# Redesigning a minibinder for a Rhodococcus epoxide hydrolase

The starting design is a 63-residue minibinder with two helices joined by a loop. Its second helix makes most of the contacts with the target, an epoxide hydrolase from Rhodococcus. All structures and outcomes here are model predictions, untested by experiment.

Target sequence: MTETQQATETVVNLFDALRSRDTERAMSLLDDDIVWHNVGLPKVRGRSNVGRFMATLAEPAFGFDVIVHNIAADGDVVLTERTDALIWRRLRIEFWVCGTFELRDGKVAVWRDYFDNVDFLKGAVRGAFRAVVGRWPL

Starting design: ESEKLSLKELIKAAKALIKFLKDAMKDGGGSPDSKFVFSMVIKILEQVLEELEEEEEEEEEEQ

Predicted structure:
């Protein structure tokens, strides 16, 4: 239970750091040899390389959001069902994703996401449409 | 609404989004590293475009 709670908390803390644009905190939760893998795309290897993506999402014009629908741990493996959002200015691309996290010594060593490419396209189309017809909240 | 898009309309949308994001990558005000985020999204869209074009080709051959 404590190991399971710690594994789940680490993943939630990673999402909170990304959502908050806190790149230093996000990177502190990564194993040096992390593998970030969106299945179907090339793997991104190493904390430095993954950190460059995370730092970009922390730039003012960018953003990341996530709603965790379900999360469960089996030892050092954490399974998630989420809706992620990739944000650039008014463009918000929302997509449904299931992802697996493998922890090593309390750090994320594998982040492997699965999502449907057509669903991602439909989310991107919806995001683009809303960016054109929606108003910026002020 | 997006579920009602034809295969040809989805292909057109993918091409338009890819072009838009490539232009934004060149003209956008982000850091040099911002290309990694744009490139990731573009690559996803390029893969879905490839899948859709294969499906369109198969449909045309069956007709």
């Amino acid at each position: 239970m404590t190991e399971t709670q710690q594994a789940t908390e680490t993943v939630v803390n990673l999402f909170d750091a990304l959502r908050s644009r806190d790149t230093e905190r996000a990177m502190s939760l990564l194993d040096d040899d992390i593998v970030w893998h969106n299945v179907g795309l090339p793997k991104v290897r190493g904390r430095s390389n993954v950190g460059r993506f995370m730092a970009t999402l922390a730039e003012p014009a960018f953003g990341f959001d996530v709603i965790v629908h379900n999360i469960a741990a089996d030892g050092d493996v954490v399974l998630t069902e989420r809706t992620d959002a990739l944000i650039w200015r008014r463009l918000r691309i929302e997509f449904w994703v299931c992802g697996t996290f493998e922890l090593r010594d309390g750090k994320v060593a594998v982040w492997r996401d699965y999502f449907d490419n057509v669903d991602f396209l439909k989310g991107a189309v919806r995001g683009a449409f809303r960016a054109v017809v929606g108003r910026w909240p002020l | 609404e997006s579920e009602k898009l034809s295969l040809k309309e989805l292909i057109k949308a993918a091409k338009a989004l890819i072009k838009f994001l490539k232009d934004a990558m060149k003209d956008g005000g982000g850091s040099p590293d911002s290309k990694f985020v744009f490139s990731m999204v573009i690559k996803i869209l390029e893969q879905v475009l490839e899948e859709l074009e294969e499906e369109e080709e198969e449909e045309e051959e069956e007709q």

The binder's first helix rests on target Leu121, Ala124, Val125 and Trp88, and its loop reaches Glu59. The second helix runs from target Arg52 and Phe53, past Leu41 and Phe120, to Val118. Each candidate alters the binder and is compared with the parent sequence, the best design so far.

## Asp33Pro

Binder Asp33 forms a salt bridge with target Arg52 and a backbone hydrogen bond to Thr56. Can proline take its place?

The candidate scores far below the parent sequence. Proline keeps the backbone bond and packs against Thr56, but it cannot pair with Arg52, which may contribute to the loss.

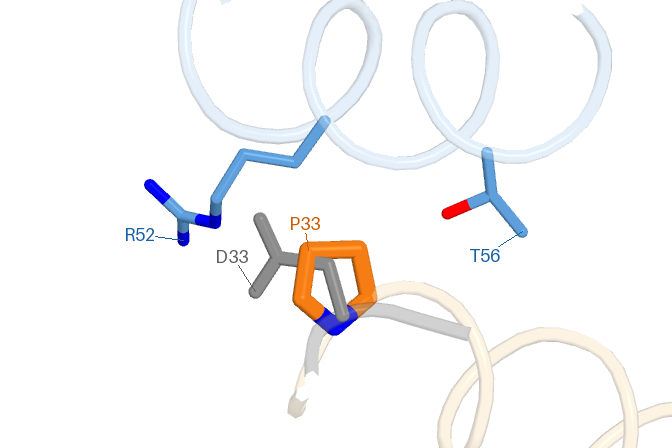
Asp33Pro beside target Arg52 and Thr56, with the old side chain gray, the new one orange and target residues blue. Here and below, any dashes link polar atoms that lie close in one sampled model; the text counts only contacts that most of the models share.

## Ala14Leu

Binder Ala14 sits against target Leu121. What does a larger hydrophobic side chain do here?

Predicted affinity falls sharply. No reliable pose emerges, so contacts cannot explain the result, though branched leucine may fit poorly in this space.

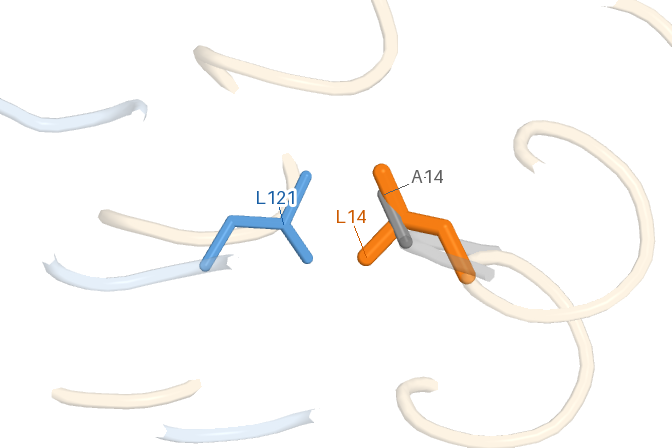
Ala14Leu and target Leu121.

## Gln47Asn and Glu55Lys

Binder Gln47 hydrogen-bonds to the backbone of target Gly40, while Glu55 has no stable partner. What follows from shortening the first and reversing the charge of the second?

This candidate ranks higher and becomes the parent sequence. Asn47 only grazes target Gly40 and Asn117, Lys55 finds no lasting contact, and binder Met40 and Lys43 lose some packing. The contacts do not account for the gain, and neither substitution can be credited alone.

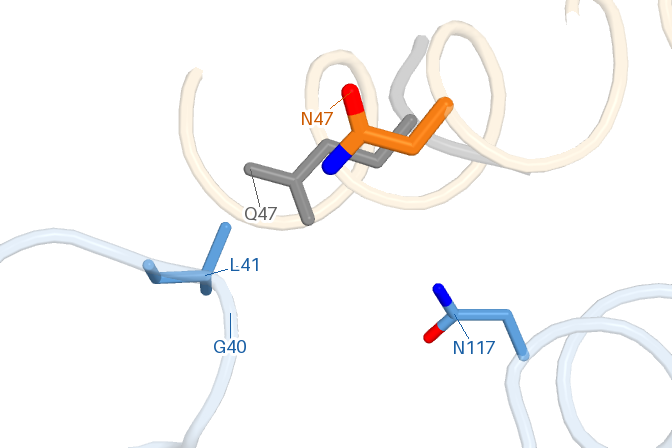
Gln47Asn near target Gly40, Leu41 and Asn117.

## Ser2Ile and Leu17Gln

Binder Ser2 brushes target Lys122 and Arg126, and Leu17 packs against Ala124. How does the design fare with one position more hydrophobic and the other more polar?

The ranking is about level, so the parent sequence stays. Ile2 packs on target Lys122 and Val125, while Gln17 keeps the Ala124 contact and hydrogen-bonds to its backbone. Both may be neutral, or their effects may cancel.

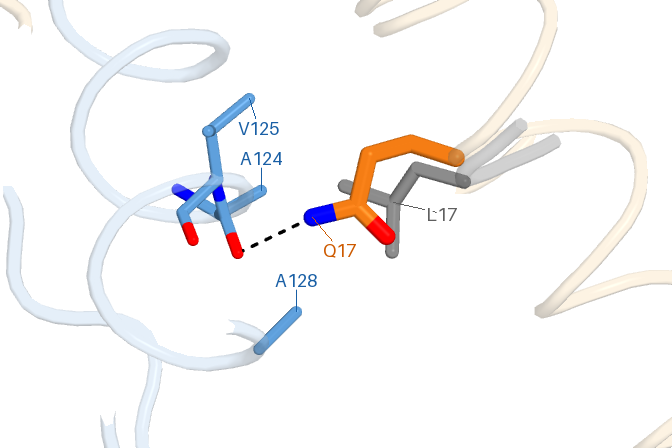
Leu17Gln with target Ala124, Val125 and Ala128.

## Leu10Gly

Binder Leu10 also lies against target Leu121. What happens when its side chain is removed?

Predicted affinity hardly moves, and the substitution is not kept. Gly10 makes only faint contact with Leu121, so this packing seems dispensable, perhaps because several other binder residues cover the same leucine.

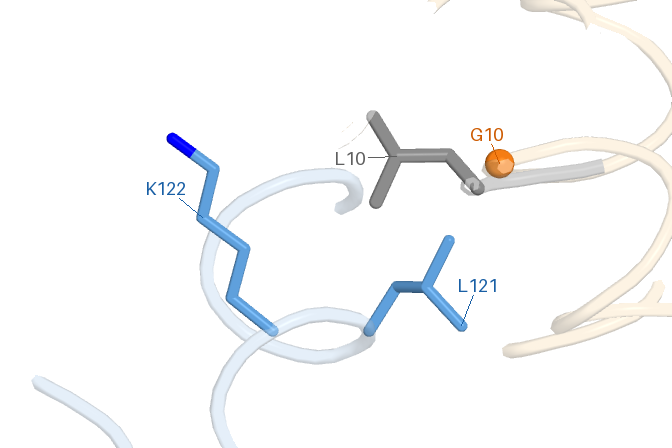
Leu10Gly near target Leu121 and Lys122.

## Ala24Leu and Glu50Ala

Binder Ala24 rests on target Trp88, and Glu50 has no consistent contact. How do leucine and alanine serve in their places?

The result is a large predicted loss. Leu24 still meets Trp88 and Ala50 remains unengaged. Crowding at the tryptophan is plausible, but the lost glutamate could also matter.

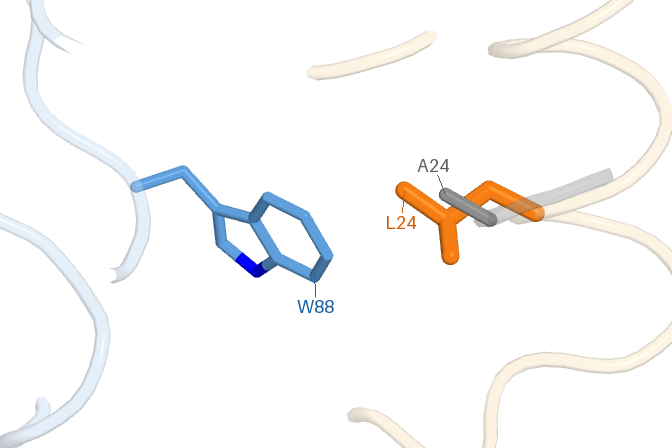
Ala24Leu against target Trp88.

## Phe36Leu

Binder Phe36 packs against target Phe53. How does a smaller, aliphatic side chain compare?

Predicted affinity rises, and Phe36Leu joins the parent sequence. Leucine contacts both Phe53 and Arg52 of the target. Binder Asp33 regains its backbone bond to Thr56, and Met40 its packing on Trp36, suggesting that less bulk lets the helix settle more snugly.

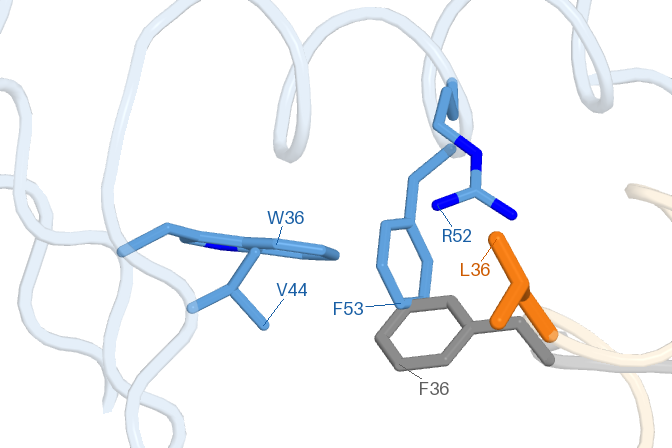
Phe36Leu among target Trp36, Val44, Arg52 and Phe53.

## Leu17Lys

Binder Leu17 now covers target Ala124 and Val125. What does lysine do on this patch?

The candidate ranks far lower. Lys17 touches Val125 and Ala128 but leaves Ala124. Since uncharged glutamine was tolerated alongside Ser2Ile, the likely cost is an unpaired charge on a nonpolar surface.

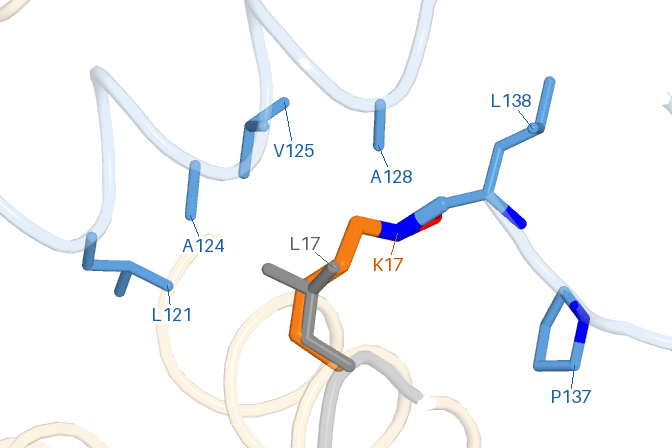
Leu17Lys with target Leu121, Ala124, Val125 and Ala128.

## Ala14Arg and Phe38Met

Binder Ala14 meets target Leu121, and Phe38 lies against Phe62 and Trp88. What comes of giving both long, flexible side chains?

Predicted affinity is lower. Both keep their partners, but binder Val48 loses target Leu121, and binder Glu51 approaches the like-charged target Asp116. Flexible arginine may be accommodated more readily than leucine was, yet its cost cannot be separated from that of removing the aromatic ring.

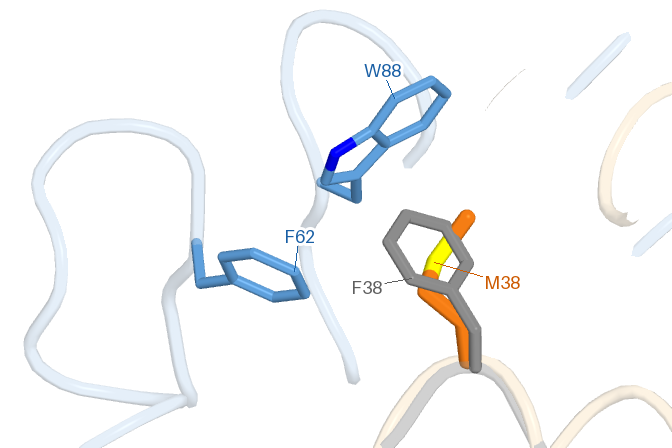
Phe38Met beside target Phe62 and Trp88.

## Ala24Ser and Ser31Asp

Binder Ala24 touches target Trp88, while Ser31 hydrogen-bonds to Glu59 through both backbone and side chain. How does a more polar pair fare?

It scores well below the parent sequence, by a wide margin. Ser24 stays on Trp88, but Asp31 loses the hydrogen bonds and puts a negative charge near Glu59. Repulsion is a likely contributor, although Ser24 may share the blame.

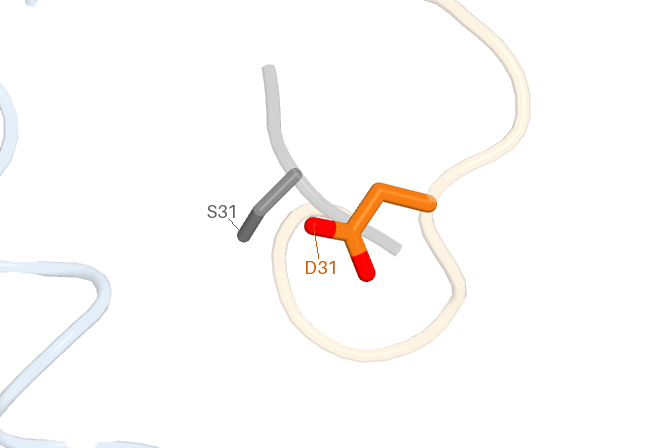
Ser31Asp, with the old binder laid onto the new pose and no target residue close enough to draw.

## Lys19Gln

Binder Lys19, in the first helix, has no regular contact with the target. Does its charge matter?

The ranking is essentially unchanged, and the parent sequence stands. Gln19 is equally unengaged, as expected for a position outside the interface.

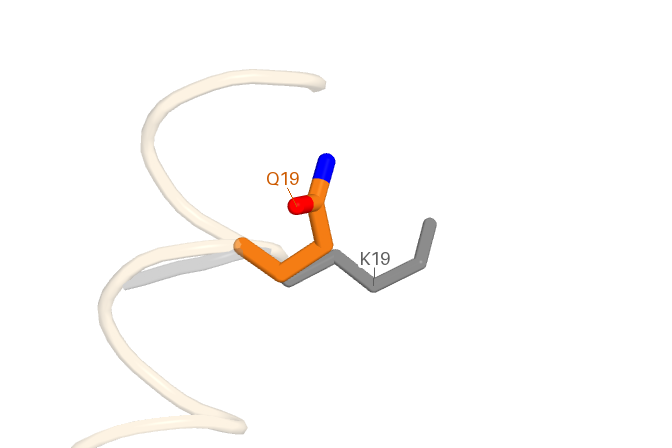
Lys19Gln, with no target residue near enough to be shown.

## Gly30Ala and Phe38His

Binder Gly30 skims target Glu59, and Phe38 packs on Phe62 and Trp88. What is the effect of a methyl group in the loop and a polar ring in the helix?

Predicted affinity falls steeply. Ala30 has no persistent contact, while His38 keeps both aromatic partners. Histidine may suit this hydrophobic site poorly, though alanine could also constrain the loop.

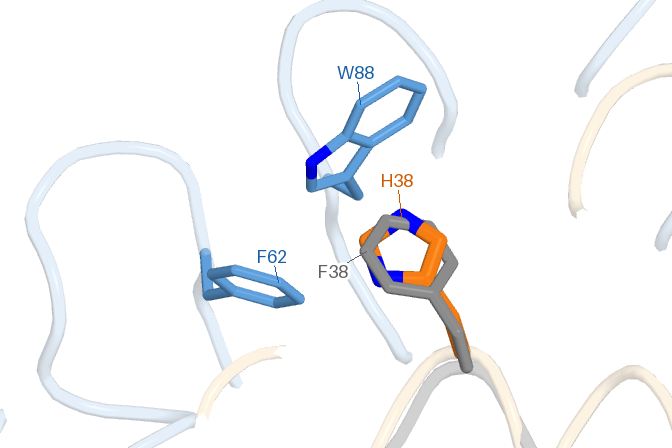
Phe38His beside target Phe62 and Trp88.

## Leu45Lys

Binder Leu45 packs against target Phe120 and Leu121. Can the long chain of lysine do the same job?

The predicted loss is large, and the model finds no dependable pose. With no contacts to read, the general cost of burying a charge among hydrophobic residues is the likeliest explanation.

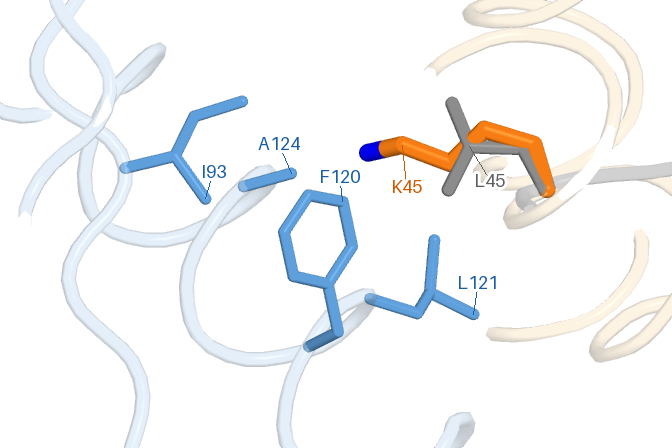
Leu45Lys with target Ile93, Phe120, Leu121 and Ala124.

## Asp33Pro and Val48Ala

Binder Asp33 pairs with target Arg52 and bonds to Thr56, while Val48 contacts Asn117, Val118 and Leu121. What happens when proline returns alongside a smaller residue at 48?

The candidate ranks about even and is not adopted. Pro33 keeps only the backbone bond. Ala48 retains its partners, binder Leu10 and Ala13 gain target Val125, and Leu17 shifts from Val125 to Ala128. This repacking may offset the missing salt bridge, though the parent sequence has also changed since proline was first tried.

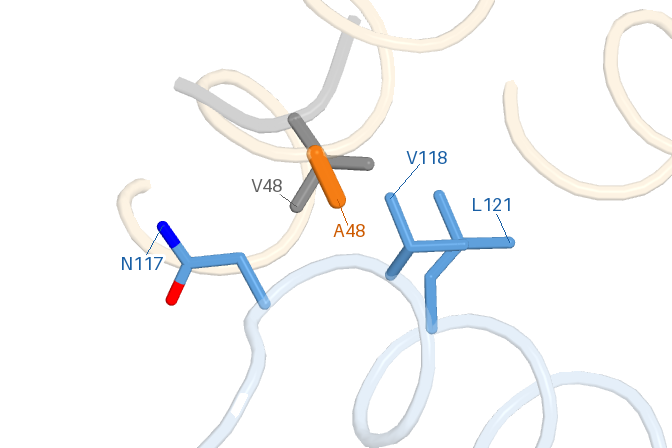
Val48Ala against target Asn117, Val118 and Leu121.

## Ser2Phe and Val48Ala

Binder Ser2 only just reaches target Arg126, and Val48 sits on Asn117, Val118 and Leu121. How does the same alanine fare with an aromatic residue near the N-terminus?

Predicted affinity is higher, and both substitutions enter the parent sequence. Phe2 packs on target Val125 and Arg126, Ala48 keeps its partners, and the first helix again gains contacts with Val125 and Ala128. Their recurrence suggests that alanine lets the binder sit closer, but neither substitution is tested alone.

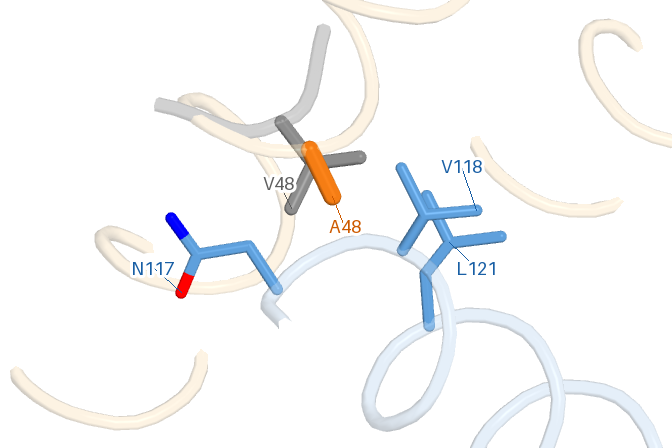
Val48Ala with target Asn117, Val118 and Leu121.

## Gly30His

Binder Gly30 lightly touches target Glu59 and Phe62. What does a histidine ring bring to the loop?

There is no clear predicted change, so glycine stays. His30 packs on target Phe62 and Trp88 and hydrogen-bonds to Trp88 and Arg89. However, binder Gly29 and Ser31 lose their backbone bonds to Trp88 and Glu59, so the loop seems to trade one set of interactions for another.

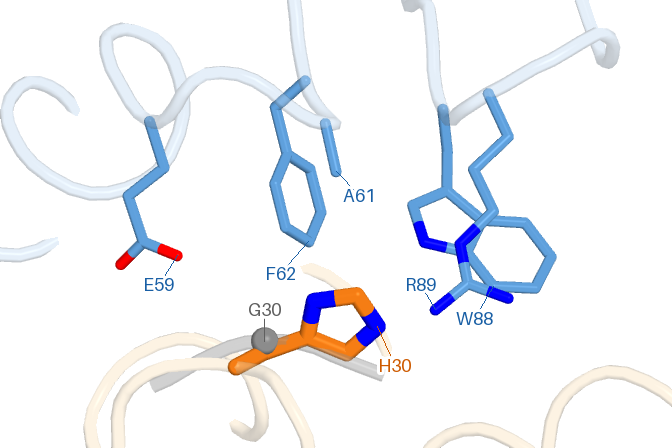
Gly30His near target Glu59, Phe62, Trp88 and Arg89.

## Leu45Tyr and Glu51His

Binder Leu45 lies on target Phe120 and Leu121, and Glu51 on Val118. How do two ring-bearing side chains compare?

The candidate scores below the parent sequence. Both keep their partners, Tyr45 adds target Ala124, and binder Asn47 gains hydrogen bonds. Yet binder Leu10, Ala13 and Leu17 lose their recently gained contacts. Tyrosine may wedge the first helix away, though His51 could contribute too.

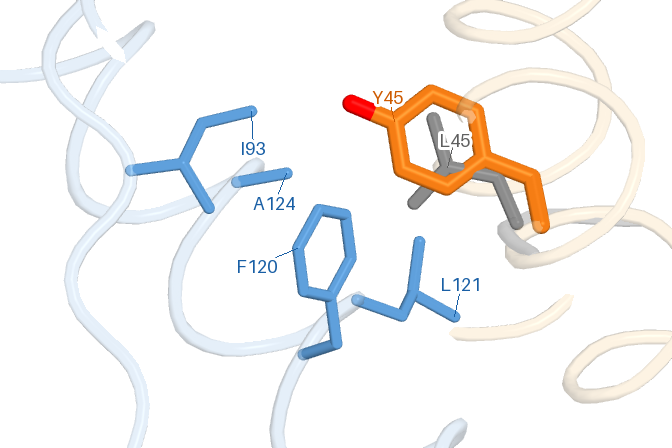
Leu45Tyr among target Ile93, Phe120, Leu121 and Ala124.

## What this target wants from a binder

The best design carries Ser2Phe, Phe36Leu, Gln47Asn, Val48Ala and Glu55Lys. It ranks far above the start, with a confidently predicted interface.

Final design: EFEKLSLKELIKAAKALIKFLKDAMKDGGGSPDSKLVFSMVIKILENALEELEEKEEEEEEEQ

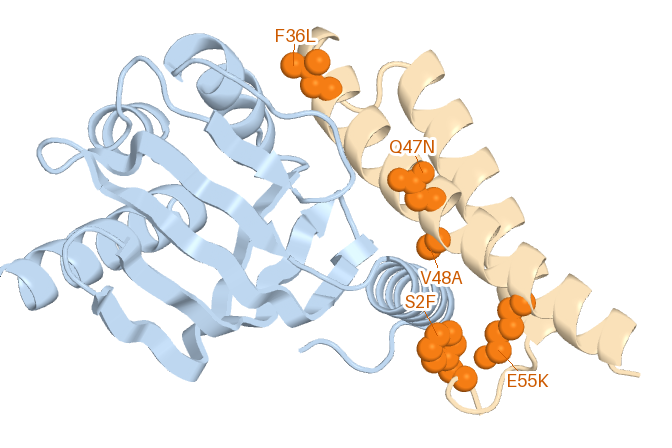
The whole final complex, with the target pale blue, the binder pale orange and side chains that differ from the start as orange spheres.

The predictions favor a closely fitted hydrophobic face. Binder Leu17 and Leu45 cover the target helix from Phe120 to Ala128, with Ala14 beside Leu121, and Leu36 suits target Arg52 and Phe53 better than phenylalanine does. Binder Val37, Met40, Val41 and Ile44 complete this face but were never varied.

On evidence from paired substitutions, the predictions also favor Phe38 and a small Ala24 against target Trp88, Phe2 together with Ala48, and Asn47 together with Lys55. At the polar edge, they support keeping binder Ser31 by target Glu59 and, less firmly, Asp33 by Arg52. Binder positions 10, 19 and 30 each tolerate a change.

The predictions argue against lysine at binder positions 17 and 45, leucine at 14 and, probably, an acid facing target Glu59. Extra bulk is best avoided where it costs neighboring residues their contacts.